Biochemist: A loop tryptophan stands out at this site on very short patch repair endonuclease. How does a 63-residue minibinder fit around it?

The target is: MKQCFEKPSEEVSERMRKVKSRGTGLEKRMESILRGLGIRYQKQPNLRGNPDFRISGTNVLIFCDSSFWHGKREKEITGEAFKKNREFWKKKLIENRKRDARNNRALRKSGWSVQRFLDTDMLKKPDKVINRISRIINEAKG

The starting binder is: SKEQRADDLVILMESALRDLRRQIDQDREDQGHISAEEIAPEVGITAEYVALLARKIERIAAE

In silico complex, binder last:
Amino acid sequence: MKQCFEKPSEEVSERMRKVKSRGTGLEKRMESILRGLGIRYQKQPNLRGNPDFRISGTNVLIFCDSSFWHGKREKEITGEAFKKNREFWKKKLIENRKRDARNNRALRKSGWSVQRFLDTDMLKKPDKVINRISRIINEAKG
Amino acid sequence: SKEQRADDLVILMESALRDLRRQIDQDREDQGHISAEEIAPEVGITAEYVALLARKIERIAAE
């Protein structure tokens, strides 16, 4: 069985820096991490909840989530439109959490390992994300 | 770098808008319909977040 946690090459790291973010954003950042670890994956598998990636040869599904819609960064937002709609936004966050929980439960009942990552963690704490992915995939293999 | 920090902020904008679209689509699926009145608060809140990020980019450019 091929190891999924190989150290990223400097060549791969350099290539990732050169890739432009032409509407690719967060998804491309996760791809760069996966490719740097030598991990094969499928993009946008047709599964409940629309996961962003499935790790080939494993039961691991990856979701890349917006920190804004997961309750982060509230303190930084002070505009009048936000103040007027703060309770609506909080209500929406609760609805999102419930929907995610239902989808996660259904996927896990079907045997999937559901792993969710925040955009801010991927951008600000990439080493933490890399280490977590390595651990998850190593455990999934065995 | 200034360039990477600014680009990261654009990525956060994209991320928030992608999840907004996802929420709207799921609400439409759940309710069978969604009106402009229901979308407007979600869009307005998201626009405020994008504006915050845009101001951060402006500050980076001025460094």

Structural biologist: The binder's first helix runs past that tryptophan, Trp69, and several charged target residues, while its second meets the target's Phe68 and Phe88. All structures and outcomes here are computed predictions, untested by experiment.

Biochemist: With the start as the current lead, what do the binder swaps I45A, T46S and L53V do?

Structural biologist: In the second helix, Ile45 nestles among the target's Phe68, Phe82, Phe88 and Trp89, while Thr46 and Leu53 only graze the surface. Predicted affinity is about the same. Ala45 keeps just Trp89, so the larger side chain's packing seems dispensable.

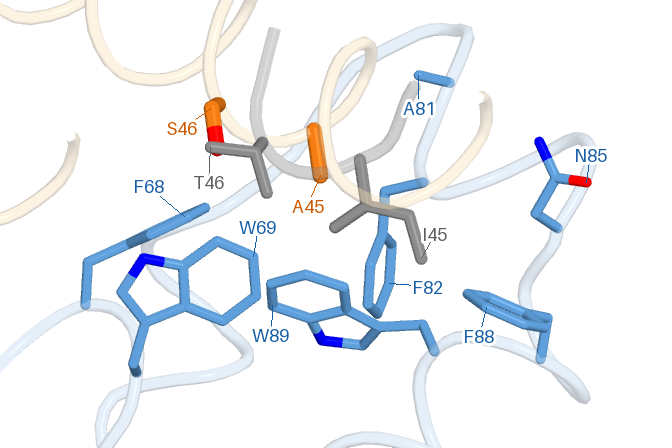
I45A and T46S are shown near the target's Phe68, Trp69 and Trp89, with old side chains gray, new ones orange and target residues blue. Throughout, dashed lines are the polar contacts of just the one model drawn; a bond that most other predictions lack is treated as absent in the text.

Biochemist: What about A16Y, in the first helix?

Structural biologist: Ala16 touches the target's Phe68, and its backbone hydrogen-bonds to Trp69. The swap underperforms in silico. Tyrosine reaches the target's Ser66 and Phe68 but loses that bond, perhaps because the ring crowds a close approach.

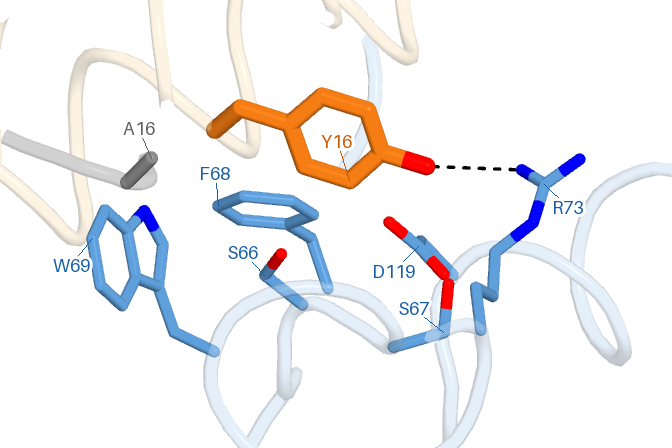
A16Y is shown with the target's Ser66, Phe68 and Trp69.

Biochemist: And L20V?

Structural biologist: Leu20 only brushes the target's Trp69. The variant is level by the score. Valine rests against Trp69, but binder Ala16 loses its contacts, so the changes may cancel.

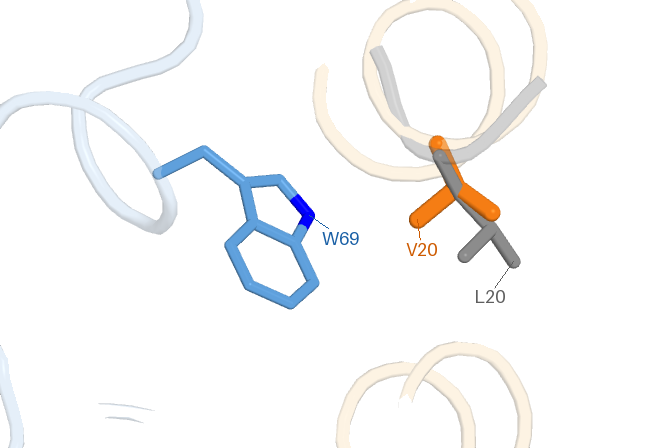
L20V appears beside the target's Trp69.

Biochemist: How does D19F fare?

Structural biologist: Asp19 hydrogen-bonds to the target's Ser66 backbone and lies against Trp69. Predicted affinity hardly moves. The ring gives up the bond but adds packing with the target's His70 and Asn96, plausibly an even trade.

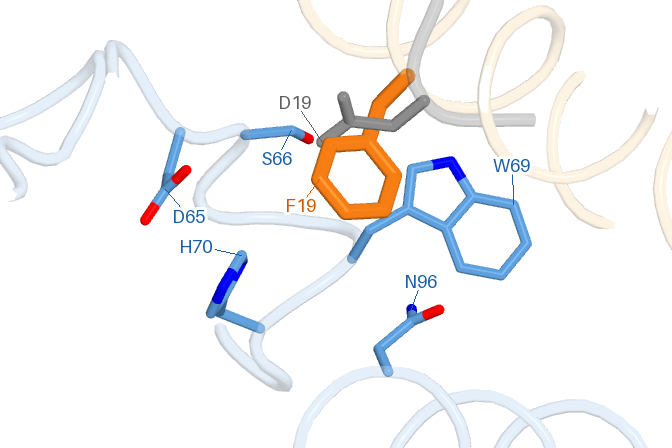
D19F is drawn with the target's Ser66, Trp69, His70 and Asn96.

Biochemist: What happens with I11L?

Structural biologist: Ile11 sits against the target's Gly25, Leu26, Arg29 and Leu123. The two designs perform alike in silico. Leucine retains Gly25 and Leu123, which may be enough for a hydrophobic residue here.

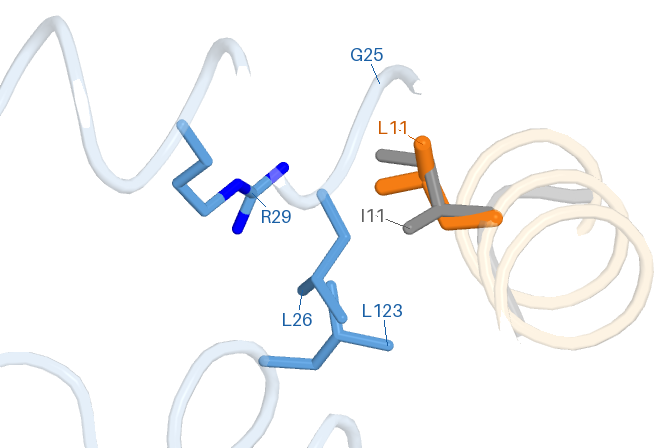
I11L is shown among the target's Gly25, Leu26, Arg29 and Leu123.

Biochemist: And I45Y?

Structural biologist: This replaces the isoleucine in the target's aromatic cluster, and it ties with the current lead. Tyrosine contacts only Phe82 and Trp89 there, so extra bulk apparently buys nothing.

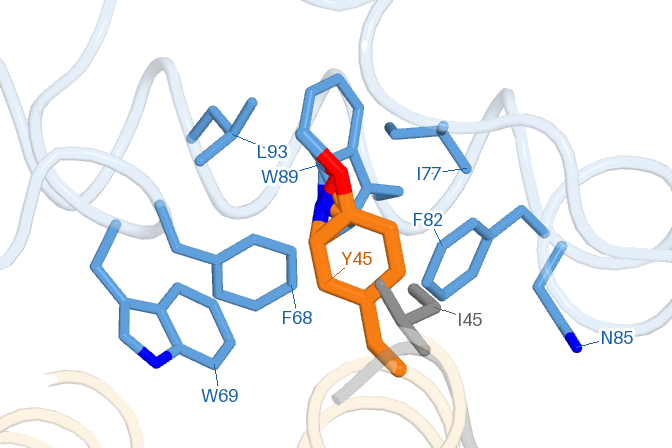
I45Y appears with the target's Phe68, Phe82 and Trp89.

Biochemist: What about L12F, R18M and L53F together?

Structural biologist: Leu12 touches the target's Asp119 and Leu123, Arg18 forms a salt bridge with its Asp52, and Leu53 skims its Arg73. Predicted affinity is lower. Both phenylalanines add packing, while Met18 meets the target's Thr24 and cannot pair with Asp52. The lost bridge may outweigh the packing, though no swap is isolated.

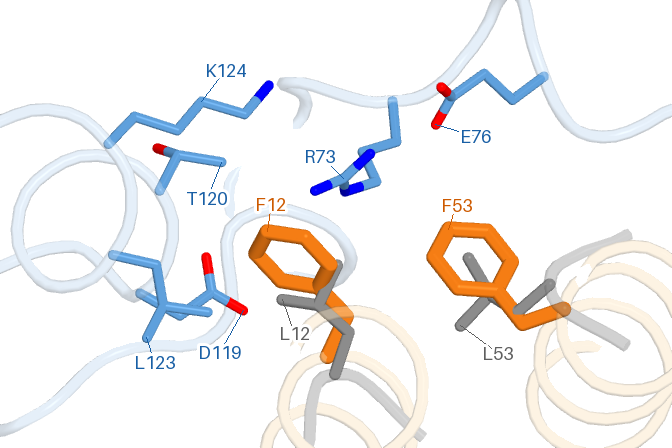
L12F and L53F are shown with the target's Arg73, Asp119 and Leu123.

Biochemist: How do D19S, T46V and E48F compare?

Structural biologist: Asp19 bonds to the target's Ser66, Thr46 grazes its Phe68 and Trp69, and Glu48 lies along its Gly79, Ala81 and Phe82. This step is a draw by the score. Ser19 and Val46 touch the target's Trp69, and Phe48 its Ile77 and Phe82. New polar contacts from binder Arg22 may offset lost hydrogen bonds.

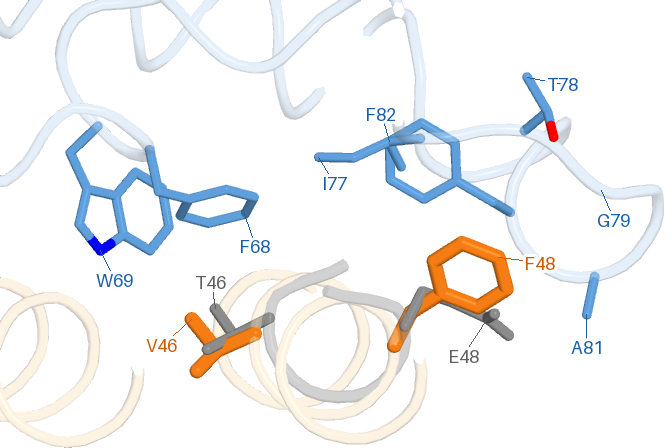
E48F and T46V are drawn with the target's Trp69, Ile77 and Phe82.

Biochemist: What does L12N do?

Structural biologist: It removes the leucine lying against the target's Asp119 and Leu123. Predicted affinity is essentially unchanged. Asparagine hydrogen-bonds to Asp119, which probably compensates for the lost packing.

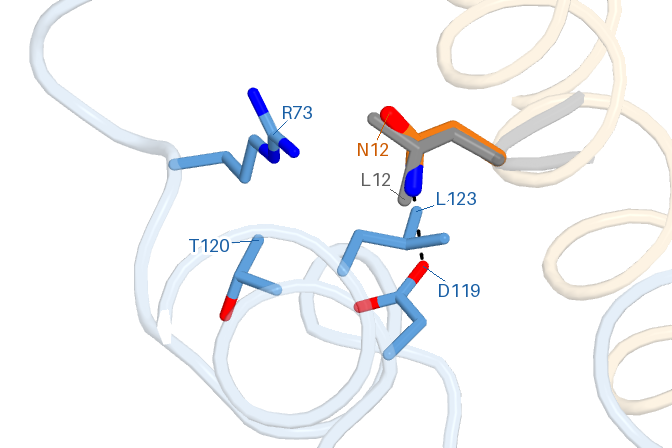
L12N appears near the target's Asp119 and Leu123.

Biochemist: And I45G?

Structural biologist: Ile45 still contacts the target's aromatic cluster and Asn85. The glycine variant outperforms the start in silico and becomes the current lead. Gly45 hardly meets the target, but binder Ser15, Arg18 and Gln23 gain contacts with the target's Ser66, Thr24 and Lys92, respectively. Removing the side chain may let the first helix settle, though the contacts don't clearly explain why alanine, in its combination, brings no gain.

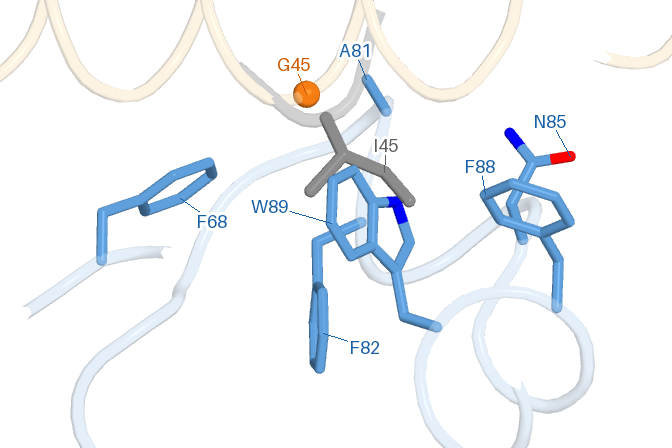
I45G is shown with the target's Phe68, Ala81, Phe88 and Trp89.

Biochemist: On that background, what about Q23N, E38D and E48D?

Structural biologist: Gln23 touches the target's Trp69 and hydrogen-bonds to its Lys92 and Asn96; Glu38 skims its Phe88, and Glu48 rests on its Ala81. The trio is superior by the score, so all three join the current lead. Asn23 keeps only Trp69, Asp38 has no stable partner, and Asp48 brushes the target's Lys84. Binder Glu42 gains the target's Trp89, but these contacts offer little explanation.

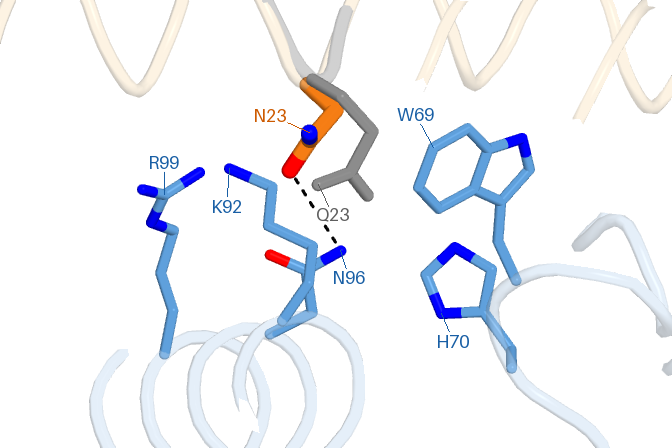
Q23N is drawn with the target's Trp69, Lys92 and Asn96.

Biochemist: What does D19E do?

Structural biologist: Asp19 now hydrogen-bonds to the target's Ser66 backbone and His70, close to the like charge of Asp65. The swap matches the current lead in silico. Glutamate keeps both bonds and the same acidic neighbor, so the extra length seems tolerated.

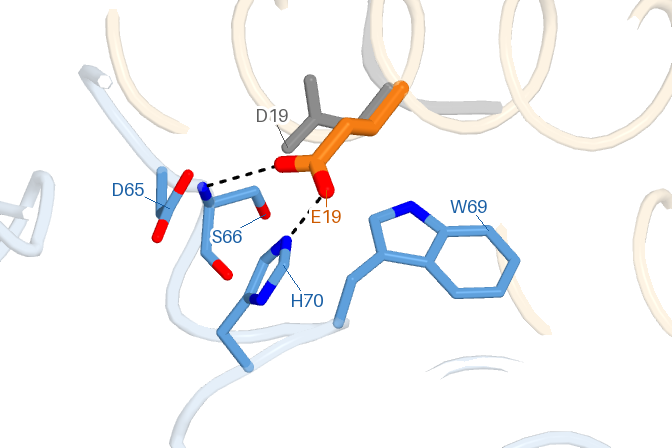
D19E appears with the target's Asp65, Ser66, Trp69 and His70.

Biochemist: And L12H, D19Q and D27Y?

Structural biologist: Leu12 touches the target's Asp119 and Leu123, Asp19 makes those same bonds, and Asp27 pairs with the target's Lys92 and Arg99. Predicted affinity is far lower. His12 bonds to Asp119 while binder Ser15 lets go of it, Gln19 keeps only the target's Trp69, and Tyr27 finds no lasting partner. Losing so much polar pairing is the likely cause, but the blame can't be divided.

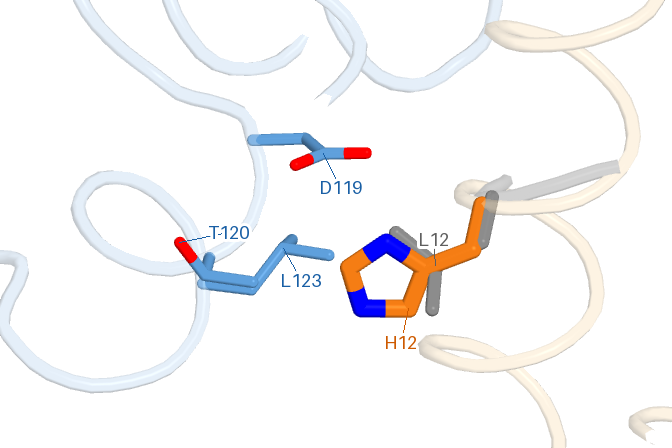
L12H is shown with the target's Asp119, Thr120 and Leu123.

Biochemist: How about D27A, Y49I and L52A?

Structural biologist: Asp27 holds those salt bridges, Tyr49 leans on the target's Phe68, and Leu52 on its Ala81. This step underperforms by a wide margin in silico. Ala27 loses the bridges, Ile49 touches the target's Phe68 and Ile77, and Ala52 scarcely reaches the surface. This step and the previous one both remove Asp27, which suggests its charge matters without proving it.

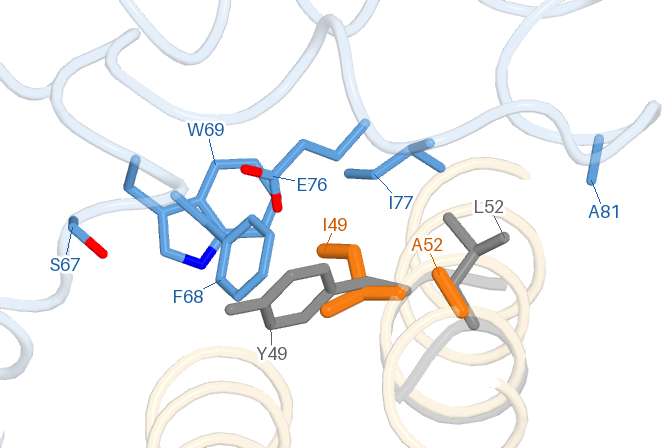
Y49I and L52A are drawn with the target's Phe68, Glu76, Ile77 and Ala81.

Biochemist: What comes of D8Y, E14S and D19H?

Structural biologist: Asp8 pairs with the target's Arg29, while Glu14 and Asp19 bond to its backbone at Gly25 and Ser66. The variant is inferior by the score. Tyr8 lies against the target's Leu123 and Lys124, Ser14 disengages, and His19 keeps the Ser66 bond. The binder also shifts position, possibly because the anchors at 8 and 14 are gone.

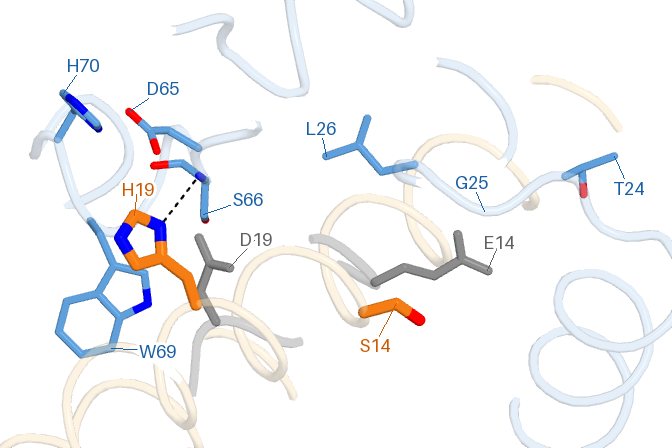
D19H and E14S appear with the target's Thr24, Gly25, Ser66 and Trp69.

Biochemist: And L20I?

Structural biologist: In the current lead, Leu20 rests against the target's Trp69. Predicted affinity is lower with isoleucine. It only grazes the ring, and binder Asp19 loses its hold on the target's Ser66. Shape may be responsible, though the similarly branched valine is neutral in the starting design, so the background may matter too.

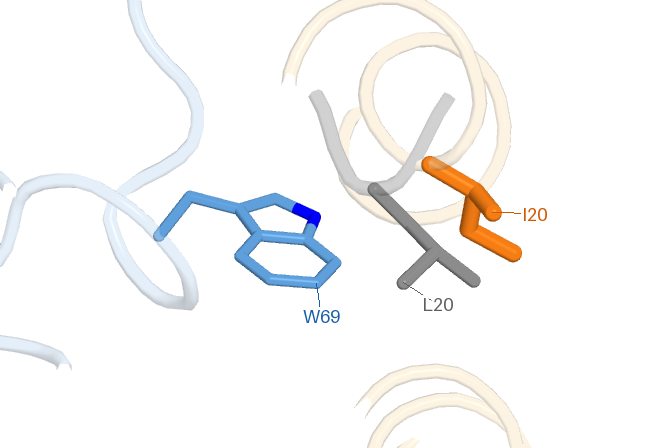
L20I is shown beside the target's Trp69.

Biochemist: What about E14H?

Structural biologist: Glu14 touches the target's Thr24 and hydrogen-bonds to its Gly25 backbone. The swap underperforms in silico. Histidine contacts Gly25 without the bond, suggesting that a carboxylate better suits this exposed backbone at the start of a target helix.

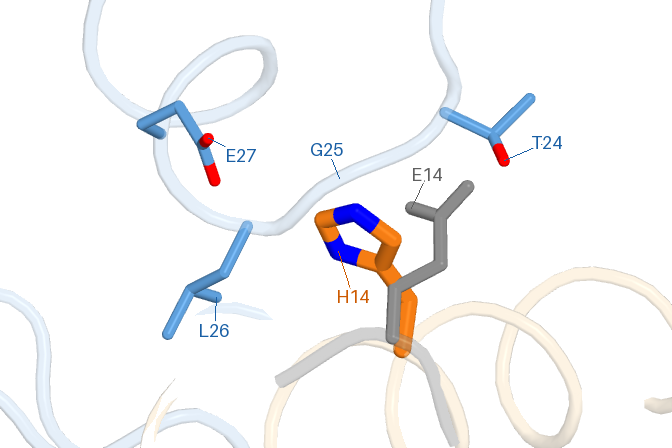
E14H is drawn with the target's Thr24, Gly25, Leu26 and Glu27.

Biochemist: And E42M?

Structural biologist: Glu42 lies against the target's Trp69, Phe88 and Trp89 and forms a salt bridge with its Lys92. Predicted affinity is higher, making this the current lead. Methionine keeps Trp69 and Phe88, and binder Asn23 gains hydrogen bonds to the target's Lys92 and Arg99. A flexible nonpolar chain probably suits these rings better than a charge, while Lys92 finds another partner.

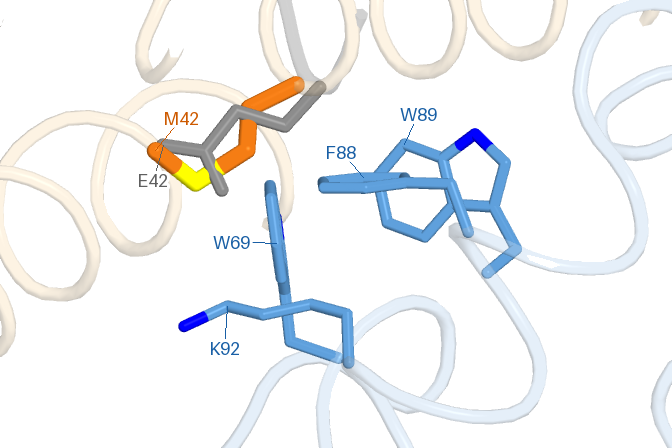
E42M appears among the target's Trp69, Phe88, Trp89 and Lys92.

Biochemist: Which design is best overall?

Structural biologist: The one carrying Q23N, E38D, E42M, I45G and E48D, which is far superior to the start by the score and has a confidently predicted interface.

Its sequence is: SKEQRADDLVILMESALRDLRRNIDQDREDQGHISAEDIAPMVGGTADYVALLARKIERIAAE

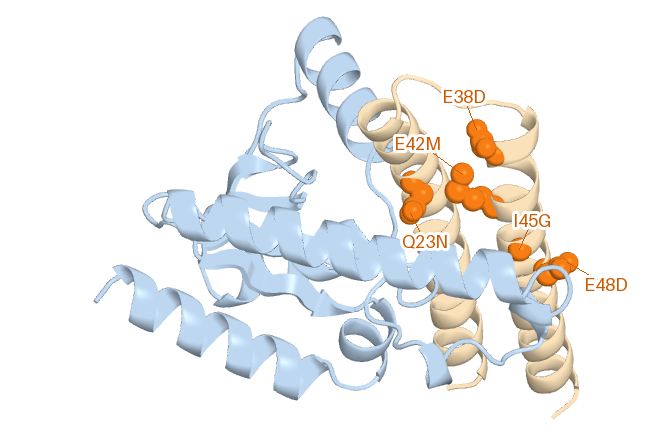
The final complex shows the target in pale blue and the binder in pale orange, with side chains that differ from the start as orange spheres.

Biochemist: So what does this target want from a binder?

Structural biologist: The predictions favor a first helix that complements the target's charges. Binder Asp8 pairs with the target's Arg29, Arg18 and Arg22 with its Asp52, and Asp27 with its Lys92 and Arg99. Binder Glu14, Ser15 and Asn23 add hydrogen bonds. A single swap supports Glu14, whereas the case for Asp8, Arg18 and Asp27 rests on combined swaps.

Around the target's Trp69 and neighboring aromatics, they favor a binder with a small alanine at 16, leucine at 20, nonpolar methionine at 42 and no side chain at 45. Binder positions 11, 12 and 19 accept some alternatives. The changes to avoid, by these predictions, are a bulky ring at 16, isoleucine at 20, histidine at 14, and combinations that strip the first helix of salt bridges, especially those of Asp27.